# Side-chain changes in a minibinder against an HTH cro/C1-type domain-containing protein

The binder covered a mostly helical surface of its target, an HTH cro/C1-type domain-containing protein, where a hydrophobic patch adjoined a cluster of acidic side chains. The minibinder had 84 residues, and its second helix supplied most of the starting contacts.

Target sequence: MGNQLKSLREKNGLTLKELSARLETEKNYVVSDGQLSLYENGKRSPRNEDFWNIVADFYDVPVSYLRDGEQNKFNPFSLFKQGLKNLSASIDFKDETPQEYNLDWMNEAENEYKNLGLEGTLIDLEDFYTFYAMELKEPLKDLLVNFAKSPKENQDAVLSLLKTTAQNQNN

Starting binder sequence: MLEEADEIYDEVFDLLFEAKDKGSKKLVDQLIVLLAAMEVKIAKFIYKVENSDESDDDLEEIYEEMLEYFENMRDYYEELVDEI

Modelled complex:
Amino acid sequence: MGNQLKSLREKNGLTLKELSARLETEKNYVVSDGQLSLYENGKRSPRNEDFWNIVADFYDVPVSYLRDGEQNKFNPFSLFKQGLKNLSASIDFKDETPQEYNLDWMNEAENEYKNLGLEGTLIDLEDFYTFYAMELKEPLKDLLVNFAKSPKENQDAVLSLLKTTAQNQNN
Amino acid sequence: MLEEADEIYDEVFDLLFEAKDKGSKKLVDQLIVLLAAMEVKIAKFIYKVENSDESDDDLEEIYEEMLEYFENMRDYYEELVDEI
């Protein structure tokens, strides 16, 4: 419906003046409480796109959650990232901090997912993360990518062919 | 509805601790990623139930596909963890 600026500010117990002060001191970003009021009520959009990145970092949320409003707050990236963080903390694996490795790793995997053209295919990003972590080798990786990008009818034809050839062992 | 998915999730979580106890950092990292992905899949299913006009039959098929994924990944990693 709108952005999540007001919801996040109130959830964190901050007045507009307090948020303005903290963004200046903690993020070196100058914005008045009056400007913040206009932004959170949707009456004005920030001219500087850095605003969104800075506030998202301040609240530790994805920019897409912050900008897309409450009906779009379901975000697989955010859930996956939080899950990695929670699971890593639960393990208490000494001398190991997967959070930093996972952040760089996630960025690399997401870039590869996009470069391979997998958005909107059978392979969701969280599935791709598991495949990426498994370090799939050729030709299996190439097979999965091309299958996922093919039209439904071609997918069905390939599956039918492979099932048939796999079952022809009695000849 | 989600009891079967939760049961498999817990089994994979046990595999994570077993991999940790056996000292396999690689399997620990992979199992953390899998568990996080399984959490997202459960959340996507719940969101679809609450926000989709899919029929009950279609939702059941989606759930069964998710369970098959969970079972296959549990079986795959169970063998890997047992081998170390």
């Amino acid at each position: 419906m709108g952005n999540q600026l007001k919801s996040l500010r109130e959830k964190n117990g901050l007045t507009l003046k307090e948020l303005s002060a903290r963004l200046e001191t903690e993020k070196n970003y100058v914005v008045s409480d009056g400007q913040l009021s206009l932004y959170e009520n949707g009456k004005r959009s920030p001219r500087n796109e850095d605003f969104w990145n800075i506030v998202a970092d301040f609240y530790d949320v994805p920019v897409s959650y912050l900008r897309d409003g409450e009906q779009n707050k379901f975000n697989p990236f955010s859930l996956f990232k939080q899950g990695l963080k929670n699971l890593s903390a639960s393990i208490d694996f000494k001398d190991e901090t997967p959070q930093e490795y996972n952040l760089d790793w996630m960025n690399e995997a997401e870039n590869e997912y996009k470069n391979l053209g997998l958005e909107g295919t059978l392979i969701d990003l969280e599935d791709f993360y598991t495949f990426y972590a498994m370090e799939l080798k050729e030709p299996l990786k190439d097979l999965l990518v091309n299958f996922a990008k093919s039209p439904k009818e071609n997918q069905d034809a390939v599956l039918s062919l492979l099932k048939t050839t796999a079952q022809n062992q009695n000849n | 509805m989600l009891e079967e998915a939760d049961e498999i999730y817990d089994e994979v979580f046990d595999l994570l601790f077993e991999a940790k106890d056996k000292g396999s950092k690689k399997l620990v990292d992979q199992l953390i990623v899998l568990l996080a992905a399984m959490e997202v899949k459960i959340a996507k299913f719940i969101y679809k139930v609450e926000n989709s006009d899919e029929s009950d039959d279609d939702l059941e098929e989606i759930y069964e596909e998710m369970l098959e994924y969970f079972e296959n990944m549990r079986d795959y990693y169970e063998e890997l963890v047992d081998e170390i």

All structures and outcomes described here were computed predictions, not laboratory measurements. Each design was made from, and compared with, the incumbent, the best design up to that point.

## Design 1: Y9F, F17L, Y47L

In helix 1, binder Y9 grazed target L87 and F17 rested against target I91; in helix 2, Y47 lay against target F74. All told, the variant was predicted to bind more weakly and was dropped. L47 still met F74, but L17 only brushed I91 and F9 made no lasting contact. Shrinking two aromatic residues to leucine may have thinned the packing, although no change was tested alone.

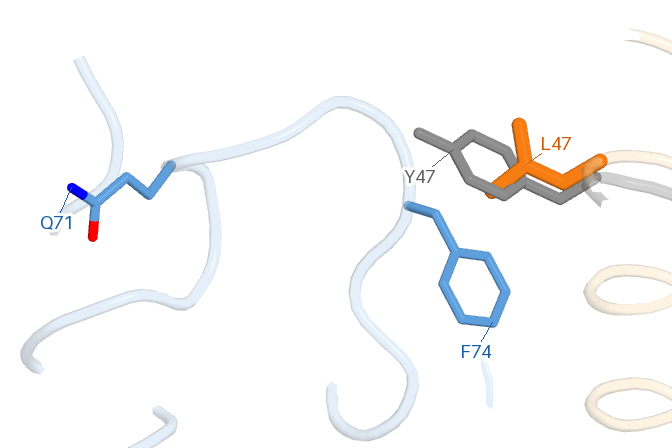
Y47L near target Q71 and F74, with the old side chain gray, the new one orange and target residues blue. Only one of the repeated predictions is pictured each time, with dashes for its possible hydrogen bonds; the text goes by what most predictions agree on, which may be fewer bonds.

## Design 2: I32A, L35I, E39D, Y69M

In helix 2, binder I32 contacted target L84 and L87, L35 met L87, and E39 skimmed target G83 and L87. Binder Y69, in helix 3, hydrogen-bonded to target T130. Modelling indicated a much weaker interface, and the starting design stayed. The variant could not be placed reliably, so any cost in packing could not be separated from removal of the tyrosine hydroxyl.

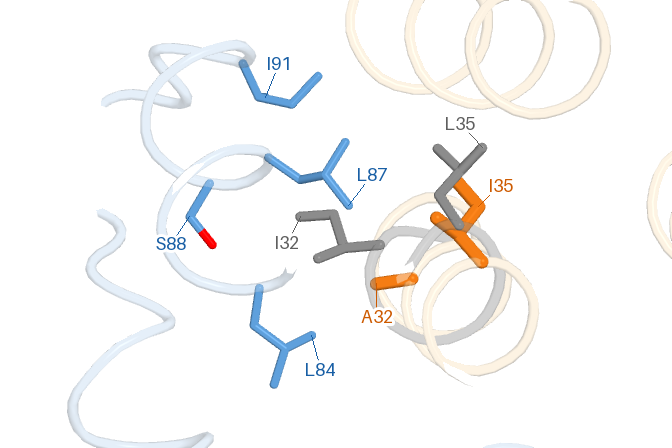
I32A and L35I, overlaid on the earlier pose, near target L84, L87 and I91.

## Design 3: D6I, V28A, D29F, I32A

Binder D6, in helix 1, had no stable partner. In helix 2, V28 touched target F93, D29 grazed target P98, and I32 met target L84 and L87. The changes were predicted to benefit binding, and all four were carried forward. I6 reached target D60 and V61, and F29 settled against target E100, Y101 and W105, while A28 lost contact and A32 touched only lightly. Binder K41 also gained a salt bridge to target E126. Replacing two aspartates with hydrophobic residues probably added enough packing to outweigh what the alanines gave up.

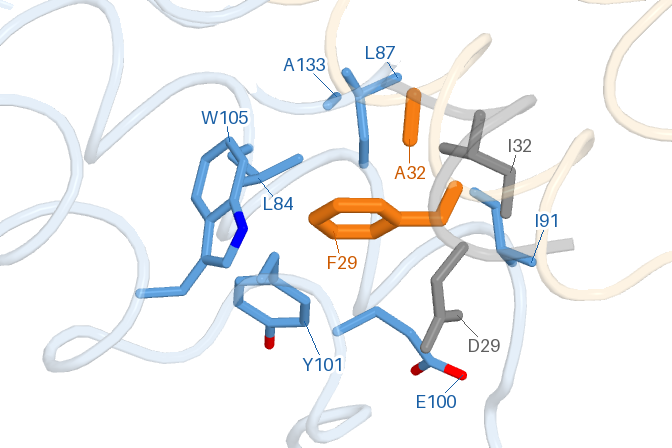
D29F and I32A with target L84, L87, I91, E100, Y101 and W105.

## Design 4: E3Y, K20R, I42Y

In helix 1, binder E3 brushed target D60, while K20 lay against target I91 and hydrogen-bonded to its backbone. I42, in helix 2, contacted target P62. Overall, the variant was expected to bind far more weakly and was discarded. No dependable complex emerged to show why, though all three replacements added bulk.

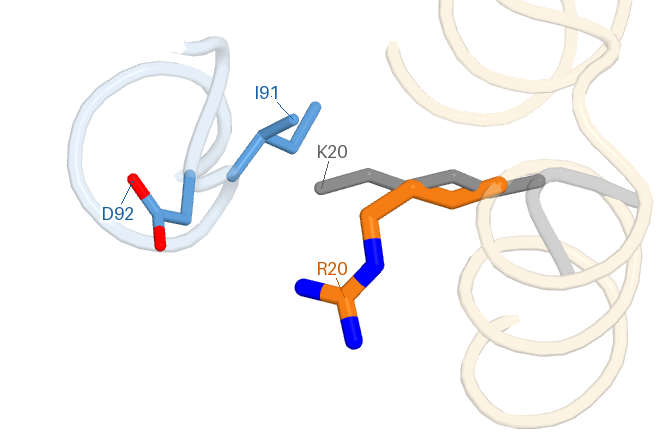
K20R beside target I91 and D92.

## Design 5: I6E, Y9F, F29D, Y77F

Binder I6 contacted target D60 and V61, Y9 skimmed target L87, F29 met target E100, Y101 and W105, and Y77, in helix 3, touched target M134. The computed interface was greatly weakened, and the incumbent stood. Placement was uncertain, but carboxylates at positions 6 and 29 plausibly traded hydrophobic packing for repulsion from D60 and E100.

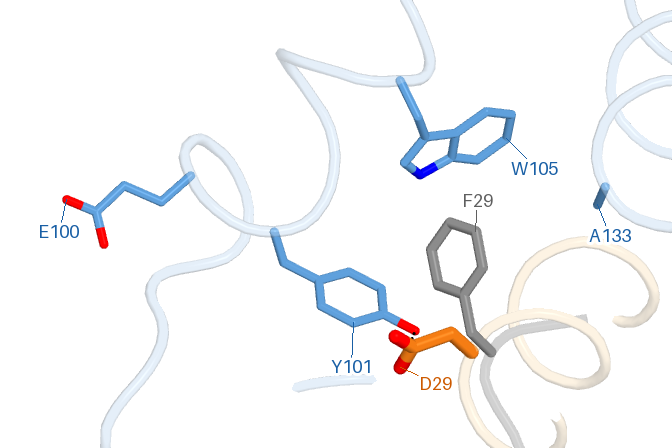
F29D near target E100, Y101 and W105.

## Design 6: K20R, L34K, L35V, A37P

Binder K20 hydrogen-bonded to the backbone of target I91. Along helix 2, L34 grazed target T130, L35 met target L87, and A37 sat against target E126. The set was predicted to be highly detrimental to binding and was not kept. No binding mode was well defined. Proline, which cannot donate a backbone hydrogen bond, may have distorted the main contact helix, though its effect was not isolated.

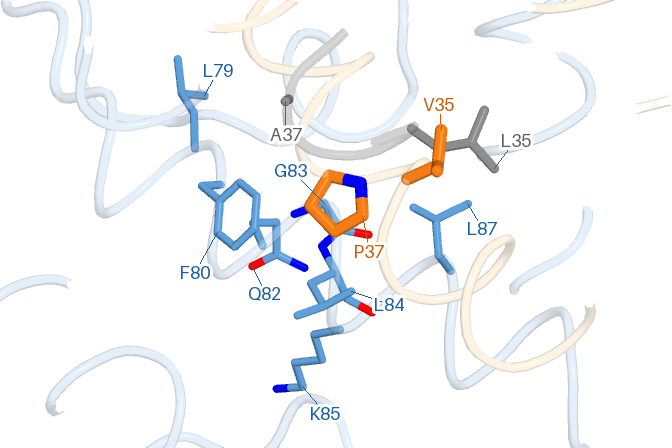
A37P and L35V, overlaid on the earlier pose, near target F80, G83, L84 and L87.

## Design 7: L16F, K20F, I42L

Binder L16 and K20 both leaned on target I91 from helix 1, and binder I42 touched target P62. Taken together, the changes gave far weaker predicted binding and were rejected. The binder's position was unresolved. Two new rings might have crowded I91, and phenylalanine could not replace the lysine's hydrogen bond.

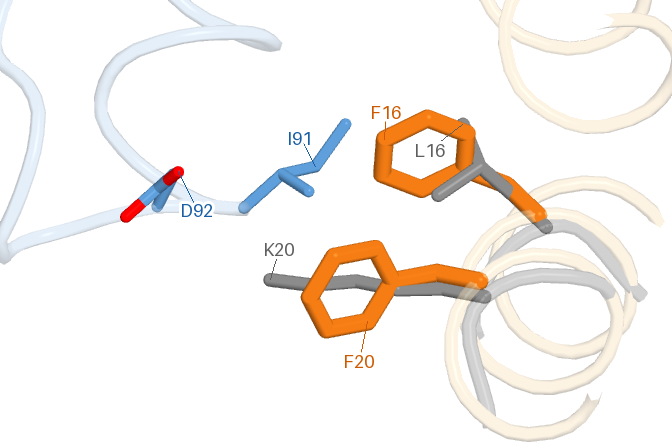
K20F and L16F, overlaid on the earlier pose, beside target I91 and D92.

## Design 8: A37E, K41A, I42V

In helix 2, binder A37 contacted target E126, K41 formed salt bridges with target E126 and D127, and I42 met target P62. Modelling pointed to a severely weakened interface, so the incumbent remained. No trustworthy arrangement was found. Adding a negative charge and removing a positive one beside the acidic cluster probably turned attraction into repulsion.

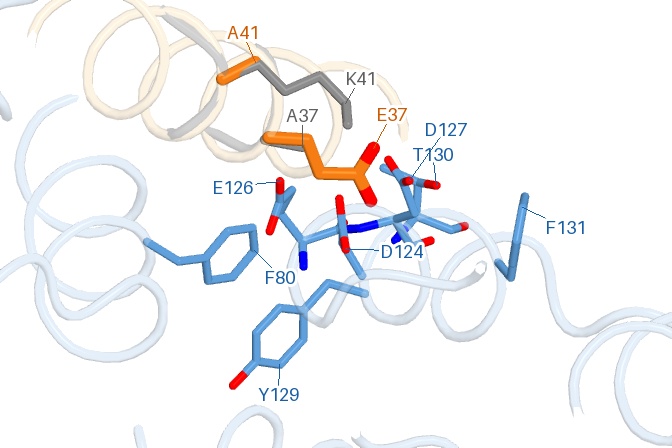
K41A and A37E, overlaid on the earlier pose, near target D124, E126 and D127.

## Design 9: Y77K

Binder Y77 rested against target M134. The change was predicted to be roughly neutral for binding and was not adopted. K77 found no lasting partner, and binder K20 lost its packing against target I91. The tyrosine's contact therefore appeared dispensable.

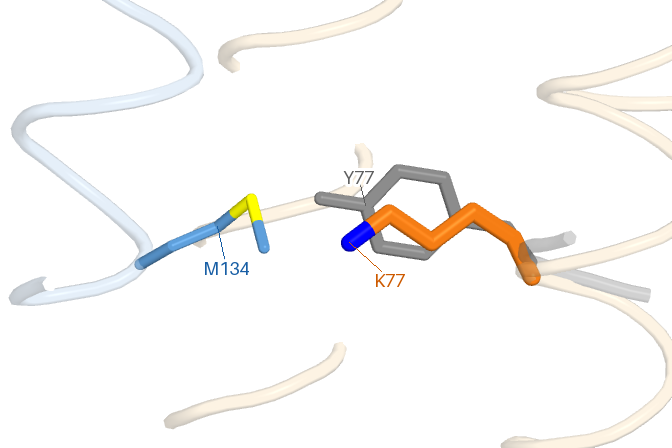
Y77K beside target M134.

## Design 10: V40K

Binder V40, in helix 2, nestled among target P76, L79, F80 and E126. All told, the variant was predicted to bind much more weakly and was set aside. It had no reliable placement. Despite the nearby glutamate, this largely nonpolar pocket probably could not accommodate a long, charged side chain.

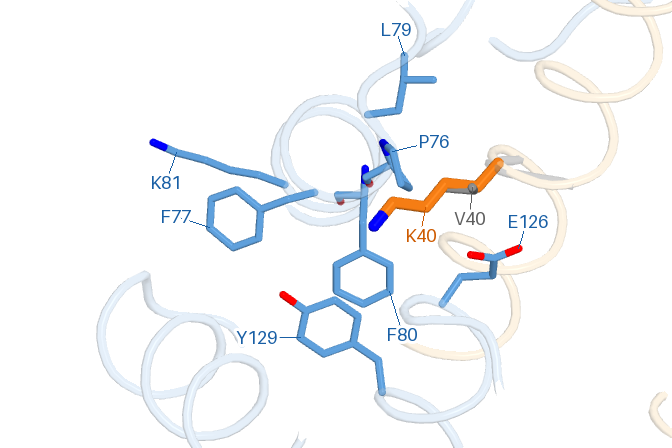
V40K, overlaid on the earlier pose, among target P76, L79, F80 and E126.

## Design 11: K41Y

Binder K41 paired with the carboxylates of target E126 and D127. The modelled interface was far weaker, and lysine was retained. The complex was poorly defined, but a neutral tyrosine could form neither salt bridge. Like design 8, this suggested that position 41 needed its positive charge.

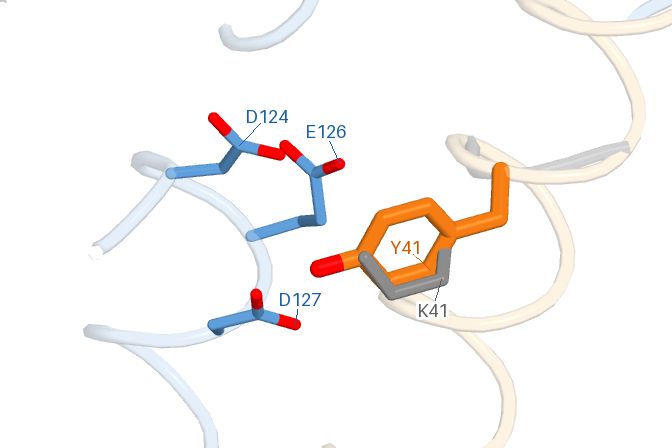
K41Y, overlaid on the earlier pose, near target D124, E126 and D127.

## Design 12: Q30I

Binder Q30, in helix 2, touched target A133 and hydrogen-bonded to its backbone. The change was expected to be detrimental to binding and was dropped. I30 still touched A133 but lacked the hydrogen bond, and binder Y77 lost contact with target M134. The exposed backbone apparently favored a polar amide over a purely hydrophobic neighbor.

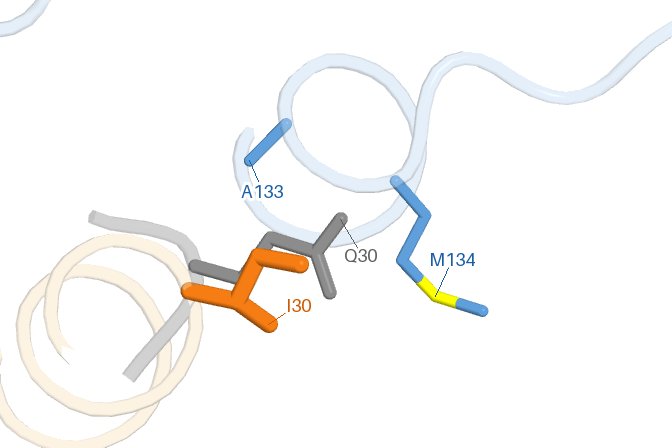
Q30I beside target A133 and M134.

## Design 13: K44R

Binder K44, in helix 2, lay against target F74 and formed salt bridges with target D124 and E126. Overall, the variant was predicted to bind more strongly and became the incumbent. R44 kept those interactions and added packing against D124. Elsewhere, binder K41 gained a salt bridge to D124, F13 reached target I91, and Y47 reached target K73. Arginine's broad guanidinium group probably fitted the acidic cluster more closely while preserving the charge.

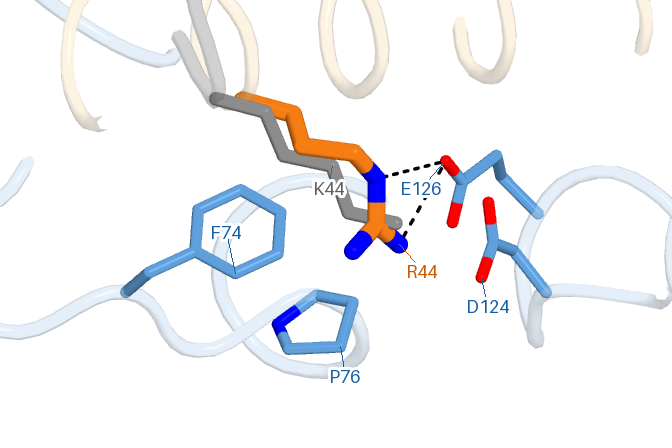
K44R with target F74, P76, D124 and E126.

## Design 14: M1G, L34F, E39Q

Binder M1, at the N terminus, had no stable partner, and L34 grazed target T130. Binder E39 contacted target P62 and hydrogen-bonded to the side chain and backbone of target S64. Modelling indicated a stronger interface, and all three changes were carried forward. G1 remained free, F34 only brushed T130, and Q39 gave up the glutamate's contacts and merely skimmed target G83. These contacts did not explain the gain.

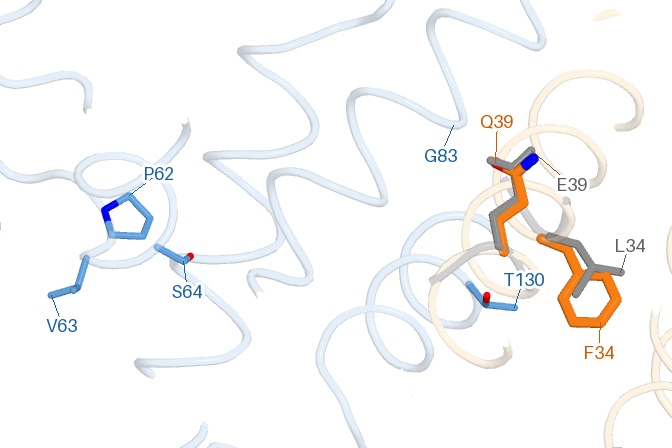
E39Q and L34F with target P62, S64, G83 and T130.

## Design 15: R44F

Binder R44 lay against target F74 and D124, with salt bridges to target D124 and E126. The change was predicted to be strongly detrimental to binding, and arginine stayed. F44 still met F74, but both salt bridges vanished, and binder K41 lost its hold on E126. Aromatic packing apparently could not substitute for charge pairing.

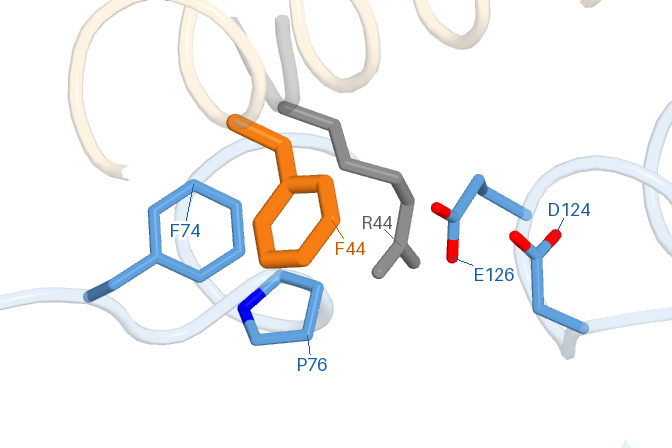
R44F with target F74, P76, D124 and E126.

## The final design

Design 14 was the best overall, with far stronger predicted binding than the start and a confidently modelled interface. It carried M1G, D6I, V28A, D29F, I32A, L34F, E39Q and K44R.

Final binder sequence: GLEEAIEIYDEVFDLLFEAKDKGSKKLAFQLAVFLAAMQVKIARFIYKVENSDESDDDLEEIYEEMLEYFENMRDYYEELVDEI

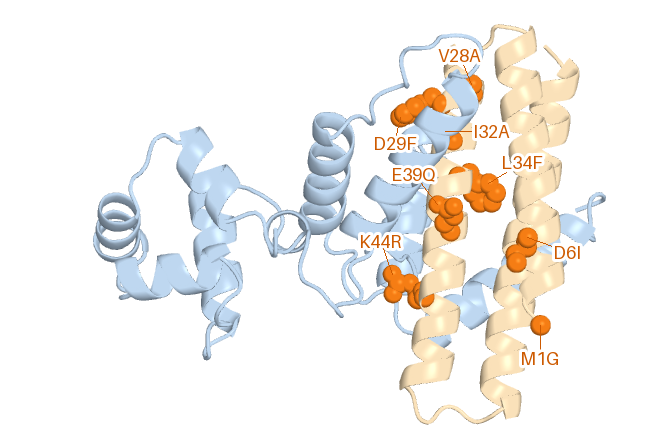
The final complex, with the target pale blue, the binder pale orange and side chains that differ from the start as orange spheres.

## What the predictions favored

Helix 2 carried the interface. The predictions favored positive charges at binder positions 41 and 44, facing target D124, E126 and D127, with arginine preferred at 44. They also favored a compact nonpolar residue at 40 and a hydrogen-bonding side chain at 30 for the backbone of target A133. Binder V33 and A36 covered target F80, while F29, introduced within a favorable group of changes, met target W105. On the flanks, hydrophobic binder residues F13, L16 and L35 covered the patch at target L87 and I91, Y47 met target F74, and M73 and Y76 met target M134.

The predictions argued against burying a charge at 40, placing neutral aromatics at 41 or 44, or removing the hydrogen bond at 30. Less directly, because the changes came in groups, they disfavored proline at 37 and acidic residues at 6, 29 or 37, near the target's own carboxylates.